# Swapping residues in a minibinder for Death-inducer obliterator 1

The target is the TFIIS central domain of mouse Death-inducer obliterator 1.

Target sequence: IRQNIRRSLKEILWKRVNDSDDLIMTENEVGKIALHIEKEMFNLFQVTDNRYKSKYRSIMFNLKDPKNQGLFHRVLREEISLAKLVRMKPEELVSKELSMWTEKPTKSVIESRTKLLNESK

Starting binder: NPPPASGVSYSDVFDSKEDLEAYMDAVAEALFARIRARFGARGDLERMREGEAFVRRYFAENLRRF

Predicted starting complex, target first:
Amino acid sequence: IRQNIRRSLKEILWKRVNDSDDLIMTENEVGKIALHIEKEMFNLFQVTDNRYKSKYRSIMFNLKDPKNQGLFHRVLREEISLAKLVRMKPEELVSKELSMWTEKPTKSVIESRTKLLNESK
Amino acid sequence: NPPPASGVSYSDVFDSKEDLEAYMDAVAEALFARIRARFGARGDLERMREGEAFVRRYFAENLRRF
């Protein structure tokens, strides 16, 4: 099961790289990331039980979601640690279109708004 | 030729359409709770209802990808 999951993760990540105009990566680099994600999932649960499988489903759902551009970018650009990725709740993995409804103003959100305003000047 | 629908389906991840729907229902409920906490506590019921409707529509579209 672990090898099948590694293959599935690599396949979707590689597809997102090929569909993206702004990600230049080799298939081997993507394969290493896919392997690392699966190892972090196994490290978290130590068995391939229903919790391990549920985590796989949550990550795959959001990597496959065509409207979720942020997750695969953060994963492939190493902007999120893979240890953090496998610990995130399903509702934390959702696309920006969904998360913008749940997000309260934070220091990070305020900083992003300030940077946007400066660039538009 | 119609363009492929972003080229992915969920049938290789979820065992059935019902399993996918159950997953999405659980995520939607968690999102509804967060939307209600954000807007409902402040009395902004219009935006709360708008957000809940958006979530429902969003996942209904994903369900078609099984």

All structures and binding effects here are computed predictions that only experiments could confirm.

## Variant 1

Binder Ser6 to Ala and Asn62 to Lys have a negative predicted effect. Lys62, in helix 2, gains a salt bridge to target Asp65, but loop residues 6 and 10 lose hydrogen bonds to the target, which may outweigh it. The parent sequence, meaning the best design so far, remains the starting binder.

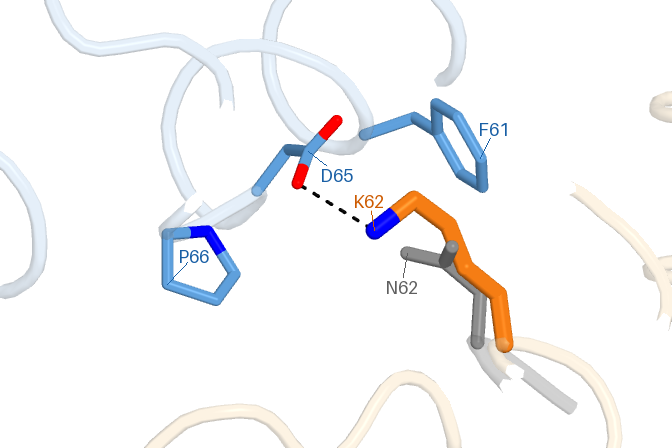
Asn62 to Lys, with the old side chain gray, the new one orange and target Phe61, Asp65 and Pro66 blue. Throughout, dashed lines are the polar contacts of just the one model drawn; the text goes by what most predictions agree on, which may be fewer bonds.

## Variant 2

For Arg38 to Val, Phe39 to Ala and Phe54 to Arg, the predicted effect is neutral, so none is kept. Both shortened helix 1 residues leave target Trp101, while Arg54 still touches it. This patch seems to tolerate some lost packing.

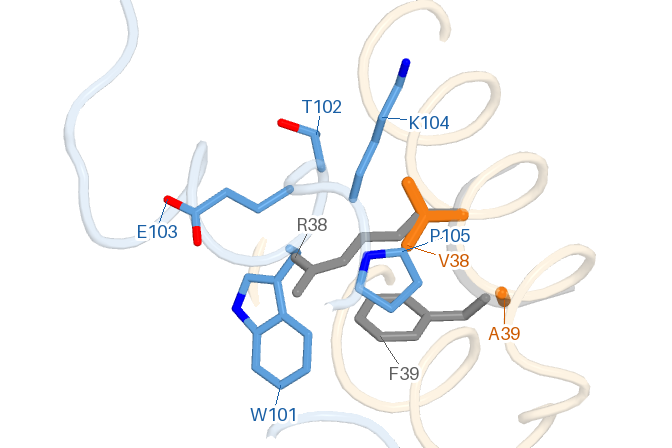
Arg38 to Val and Phe39 to Ala, overlaid near target Trp101, Thr102 and Glu103.

## Variant 3

Ser6 to Tyr with Phe14 to Glu gives a strongly negative predicted effect. Loop position 14 loses its packing against target Arg57 and Phe61, and the binder shifts, bringing Tyr6 to target Thr48 and Asp49. A carboxylate probably cannot replace the ring's broad nonpolar face.

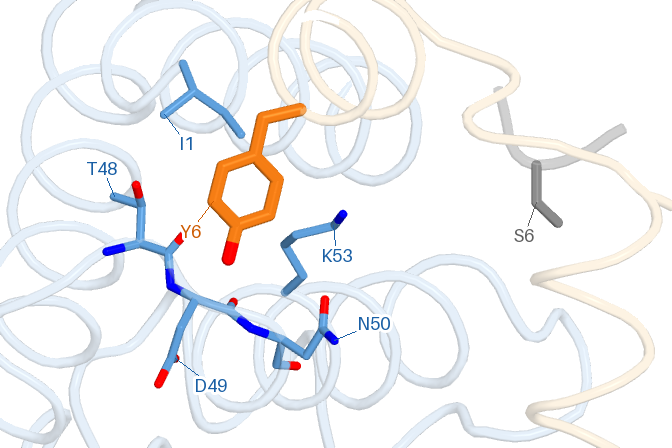
Ser6 to Tyr, overlaid near target Thr48, Asp49 and Asn50.

## Variant 4

The swaps are Val13 to Trp, Phe14 to Ile and Met24 to Leu, and their predicted effect is strongly negative. Val13 sat against target Arg57, Met60 and Lys64, whereas Trp13 finds no lasting partner, perhaps because it is too bulky. In the shifted pose, Ile14 lies against target Ile1 and Tyr56.

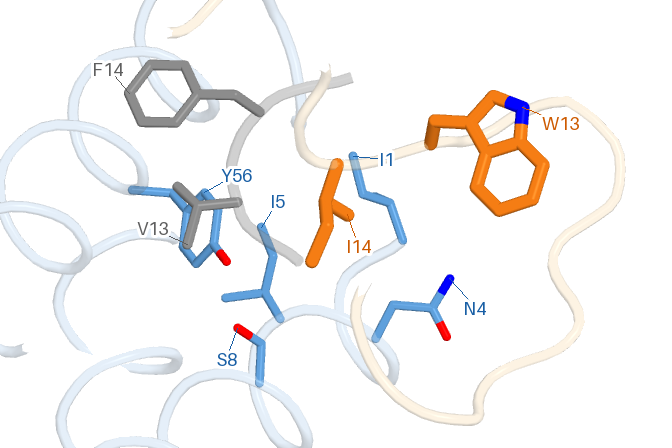
Phe14 to Ile and Val13 to Trp, overlaid near target Ile1, Ile5 and Tyr56.

## Variant 5

Together, Ser6 to Ala, Val8 to Leu and Asp19 to Glu are neutral in predicted effect. Ala6 loses a backbone hydrogen bond, while Leu8 extends to target Arg16 and Pro66. In helix 1, Glu19 preserves the salt bridge to target Arg57, suggesting that either acid serves.

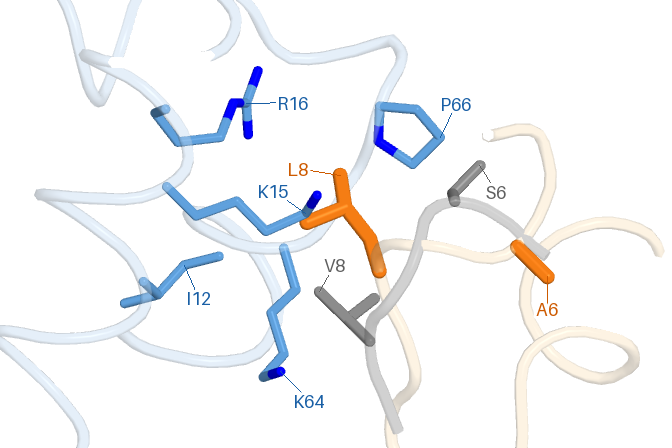
Val8 to Leu and Ser6 to Ala near target Lys15, Arg16 and Lys64.

## Variant 6

Val8 to Met, Glu50 to Phe and Phe54 to Val have a slightly positive predicted effect, and all enter the parent sequence. Met8 adds contact with target Ile12. In helix 2, Phe50 plausibly suits the ring of target Trp101 better than an acid did, while Val54 keeps that partner but releases target Glu97 and Leu98. No swap can be credited alone.

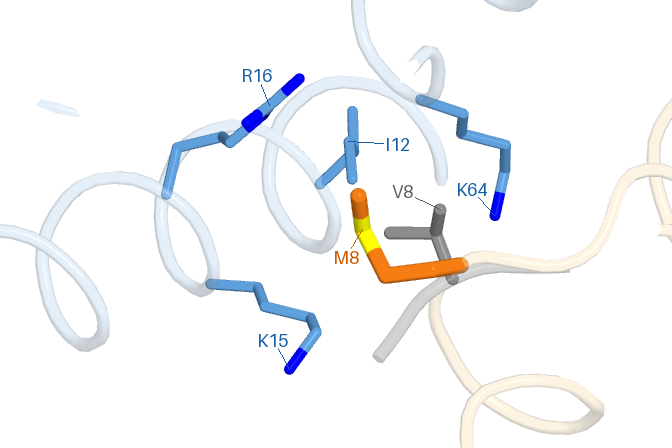
Val8 to Met near target Ile12, Lys15 and Lys64.

## Variant 7

The predicted effect of Met24 to Leu and Phe50 to Arg is neutral. Leu24, in helix 1, still meets target Phe61, and Arg50 still meets target Trp101. Arginine's flat charged group can lie against aromatic rings, which may explain the tolerance.

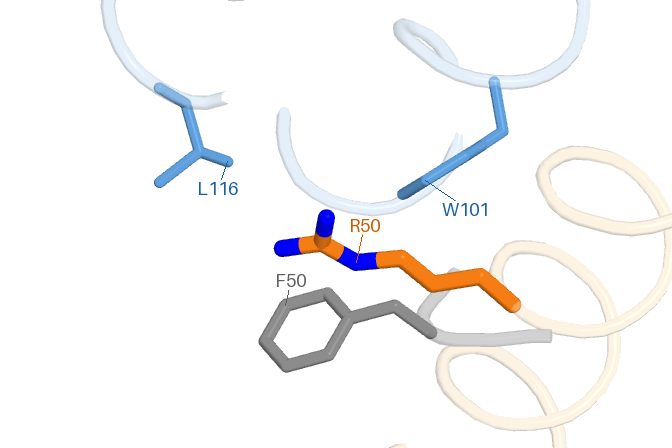
Phe50 to Arg near target Trp101 and Leu116.

## Variant 8

Swapping Ser9 to Trp, Asp12 to Gln and Asp15 to Tyr produces a large negative predicted effect. The loop loses salt bridges to target Lys64 and Arg57, and position 9 trades its backbone hydrogen bond for packing around target Tyr56. The acids probably help hold the loop against this basic surface.

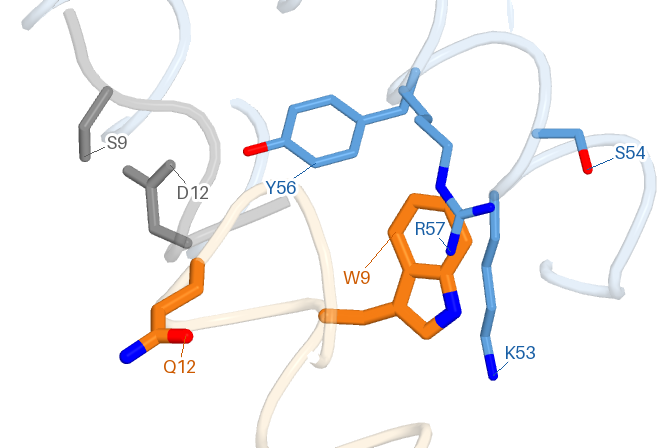
Ser9 to Trp and Asp12 to Gln, overlaid near target Lys53, Tyr56 and Arg57.

## Variant 9

With Tyr10 to Phe, Arg47 to Leu and Asn62 to Phe, the predicted effect is slightly positive, and all are carried forward. Phe10 loses a hydrogen bond but stays against target Phe61 and Lys64. Where Arg47 only grazed target Trp101, Leu47 rests on target Ile110, Arg113 and Leu117, and Phe62 adds contact with target Asp65. Broader nonpolar packing along helix 2 may account for the gain.

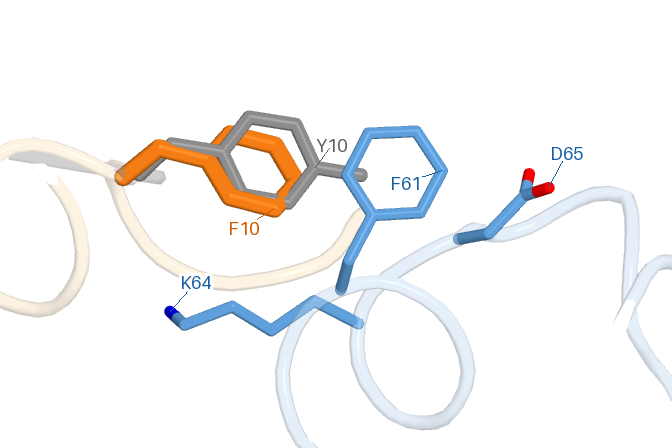
Tyr10 to Phe near target Phe61, Lys64 and Asp65.

## Variant 10

Gly7 to Asp, Met24 to His and Phe39 to Asn yield a strongly negative predicted effect. Asp7 has no stable partner, His24 puts a polar ring against target Phe61, and Asn39 exchanges packing on target Trp101 and Ile110 for a hydrogen bond to target Arg113. Polar groups may suit these hydrophobic patches poorly.

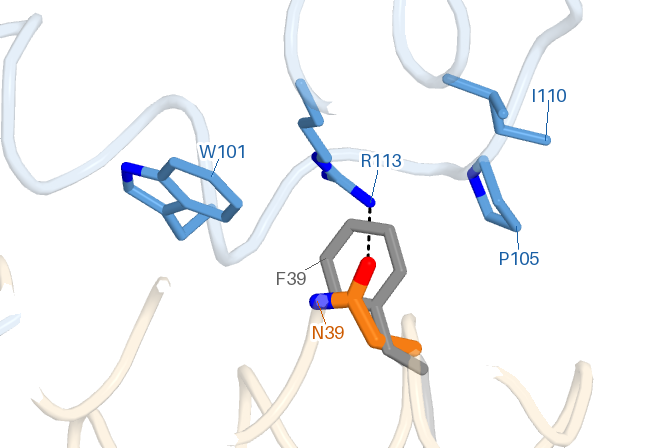
Phe39 to Asn near target Trp101, Ile110 and Arg113.

## Variant 11

Ser9 to Asp, Val27 to Thr and Phe50 to Tyr make no appreciable predicted difference. Position 9 still bonds to target Lys64 through its backbone, so its side chain may matter less. Thr27 touches target Pro90 instead of Glu91, and Tyr50 preserves most of the aromatic packing.

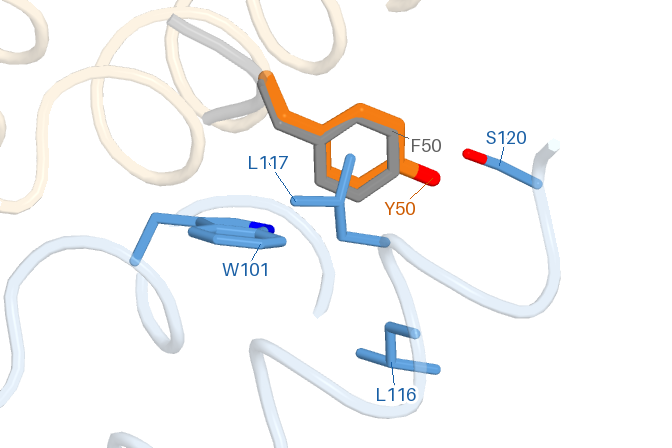
Phe50 to Tyr near target Trp101, Leu117 and Ser120.

## Variant 12

For Gly7 to Asp, Phe50 to Met and Val54 to Leu, the predicted effect is strongly negative. Met50 loses target Leu116, Leu117 and Ser120, yet Leu54 packs more widely and Asp7 pairs with target Lys15. These contacts do not readily explain so large a drop. Variant 10 shares Asp7, so the loop may need glycine's flexibility.

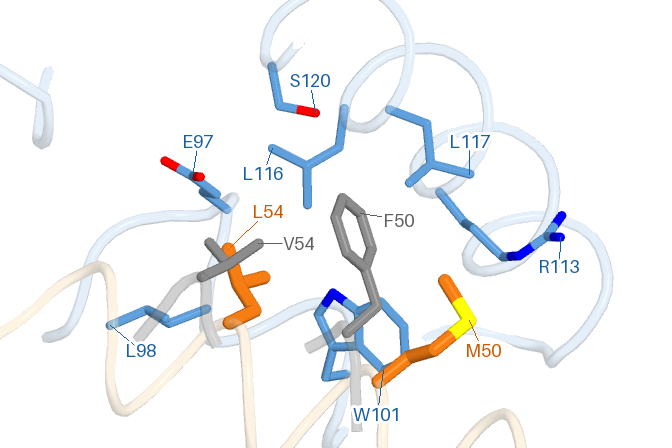
Phe50 to Met and Val54 to Leu near target Leu98, Trp101 and Leu116.

## Variant 13

Combining Met24 to Leu, Leu47 to Glu and Phe62 to Lys has a negative predicted effect. Leu24 stays on target Phe61, but Glu47 abandons the patch around target Ile110 and Leu117. The salt bridge from Lys62 to target Asp65 apparently does not compensate.

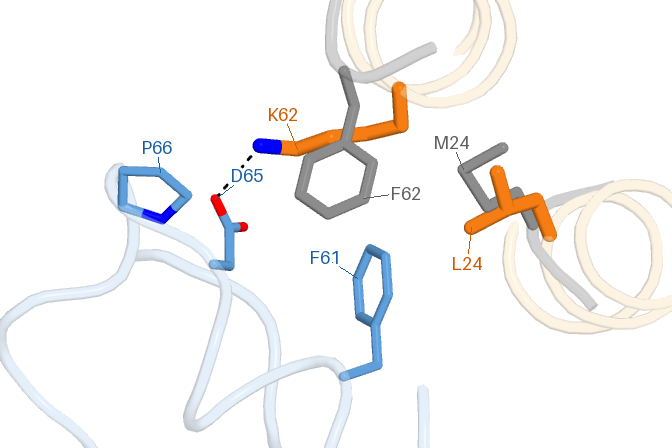
Phe62 to Lys and Met24 to Leu near target Phe61 and Asp65.

## Variant 14

The predicted effect of Arg42 to Ser, Phe50 to Arg and Phe62 to Lys is strongly negative. Ser42, in helix 1, loses target Pro105, Arg50 loses target Leu116 and Leu117, and Lys62 again pairs with target Asp65. Arg50 was tolerated in variant 7, possibly because Phe50 then had less packing to lose.

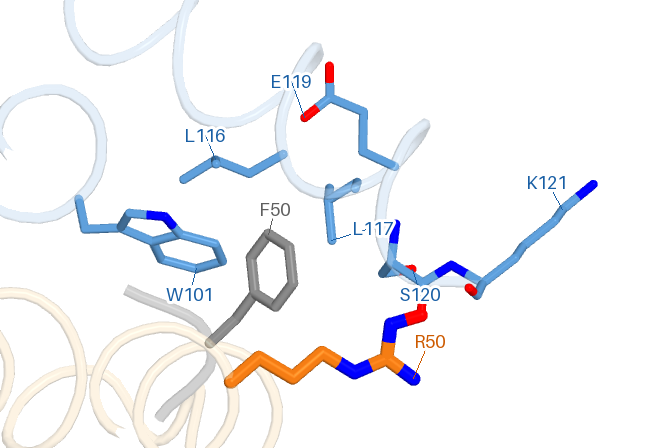
Phe50 to Arg near target Trp101, Leu117 and Ser120.

## Variant 15

Asp15 to Trp, Val27 to Gly and Glu46 to Tyr bring a large negative predicted effect. The binder cannot be placed reliably, so its new contacts are unknown. Likely costs include removing the acids that paired with target Arg57 and Lys121, and loosening helix 1 with glycine.

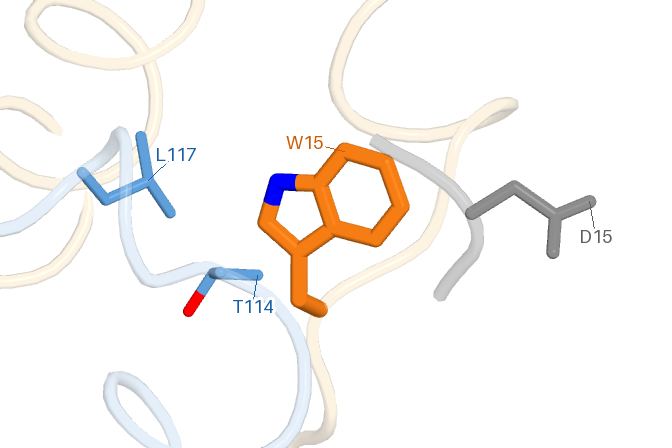
Asp15 to Trp, overlaid with target Thr114 and Leu117 drawn.

## Variant 16

With Met8 to Glu, Phe14 to Gly and Tyr23 to Thr, the predicted effect is negative. Glu8 leaves target Lys64, Gly14 only brushes target Met60, and Thr23 in helix 1 keeps target Phe61 but loses Ser58 and Pro90. Removing both rings probably weakens the hydrophobic cluster around target Phe61.

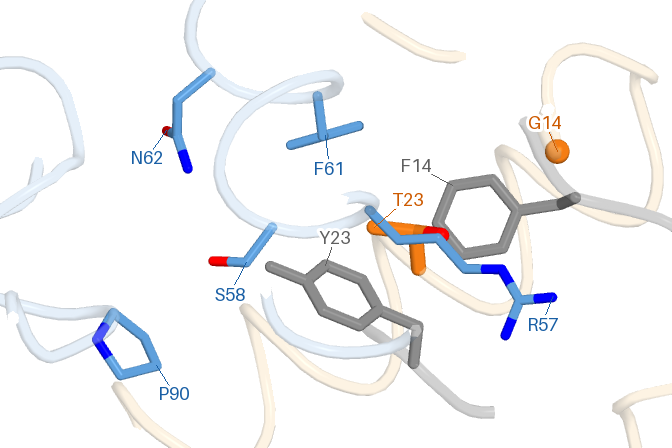
Tyr23 to Thr and Phe14 to Gly near target Arg57, Phe61 and Pro90.

## Variant 17

Met8 to Tyr and Met24 to Leu have a positive predicted effect, and both join the parent sequence. Position 8 moves from target Lys64 to Pro66, while Leu24 keeps target Phe61. Aromatic rings often stack well on proline, making Tyr8 a plausible contributor, although neither swap is tested alone.

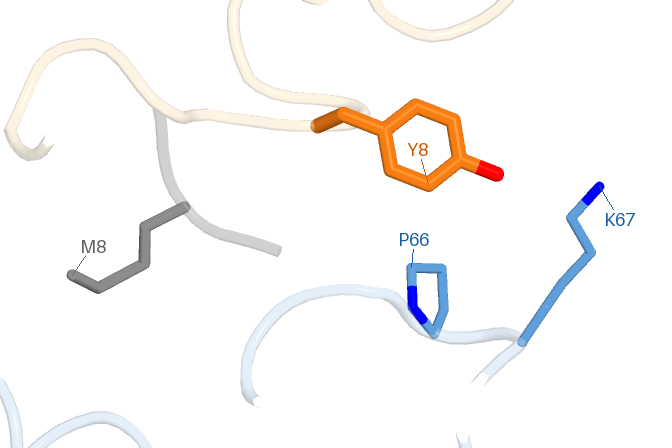
Met8 to Tyr, overlaid near target Pro66 and Lys67.

## Variant 18

Val13 to Asp, Arg34 to Lys and Val55 to Lys are strongly negative in predicted effect. No trustworthy arrangement of the complex emerges. The valines had covered target Met60 and Leu98, where burying a charge is probably costly.

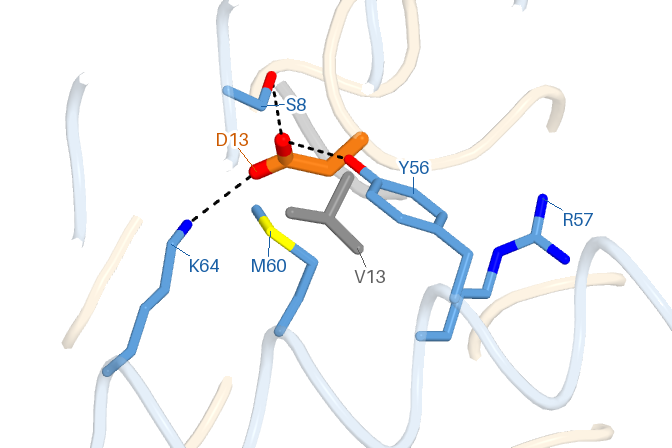
Val13 to Asp with target Arg57, Met60 and Lys64.

## Variant 19

For Asp19 to Ile, Arg34 to Asn and Asp44 to Tyr, the predicted effect is negative. Helix 1 loses its salt bridges from position 19 to target Arg57 and from position 34 to target Glu91 and Glu92. New packing between loop residue Tyr44 and target Ile110 seems too little to offset this.

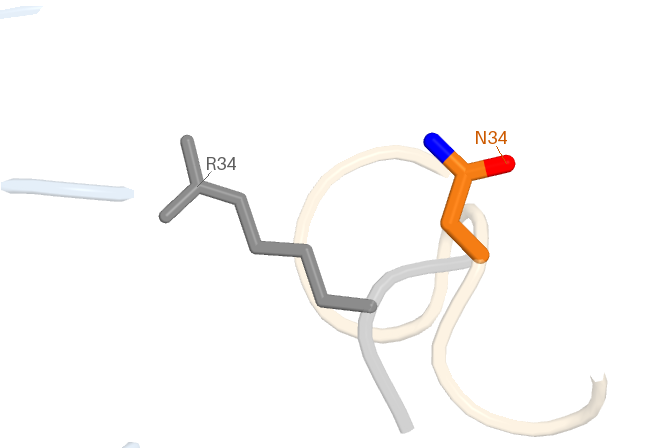
Arg34 to Asn, overlaid, with no target residue close enough to draw.

## The final design

Variant 17 is the best overall, with a large positive predicted effect relative to the start. It carries Val8 to Tyr, Tyr10 to Phe, Met24 to Leu, Arg47 to Leu, Glu50 to Phe, Phe54 to Val and Asn62 to Phe.

Final binder: NPPPASGYSFSDVFDSKEDLEAYLDAVAEALFARIRARFGARGDLELMRFGEAVVRRYFAEFLRRF

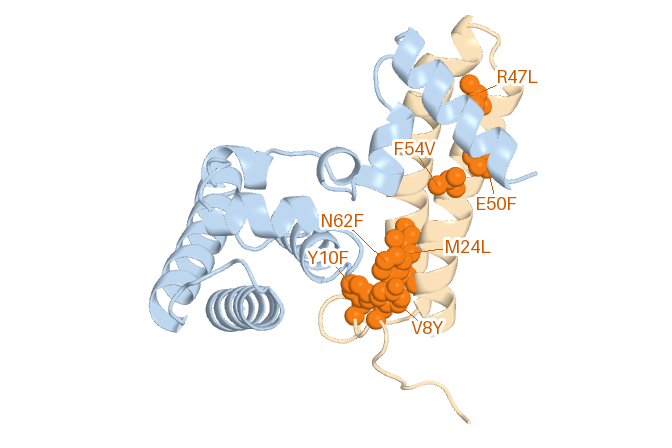
The final complex, with the target pale blue, the binder pale orange and side chains that differ from the start as orange spheres.

## What this target wants

Because the swaps come in groups, single-position preferences are inferences. The predictions favor surrounding target Phe61 with aromatic binder residues at 10, 14, 23 and 62, plus leucine at 24. In the binder's loop, they favor compact, nonpolar Val13 and a ring at 8 facing target Pro66. Along helix 2, they favor hydrophobic Leu47, Phe50, Val54 and Val55 against the surface formed by target Leu98, Trp101, Ile110 and Leu117.

The favored charges are complementary: binder acids at 12, 15 and 19 for target Lys64 and Arg57, and binder Arg34 for target Glu91 and Glu92. The predictions argue against replacing binder Val13 or Phe14, putting aspartate at 7 or lysine at 62, and giving up hydrophobic packing for a new polar contact.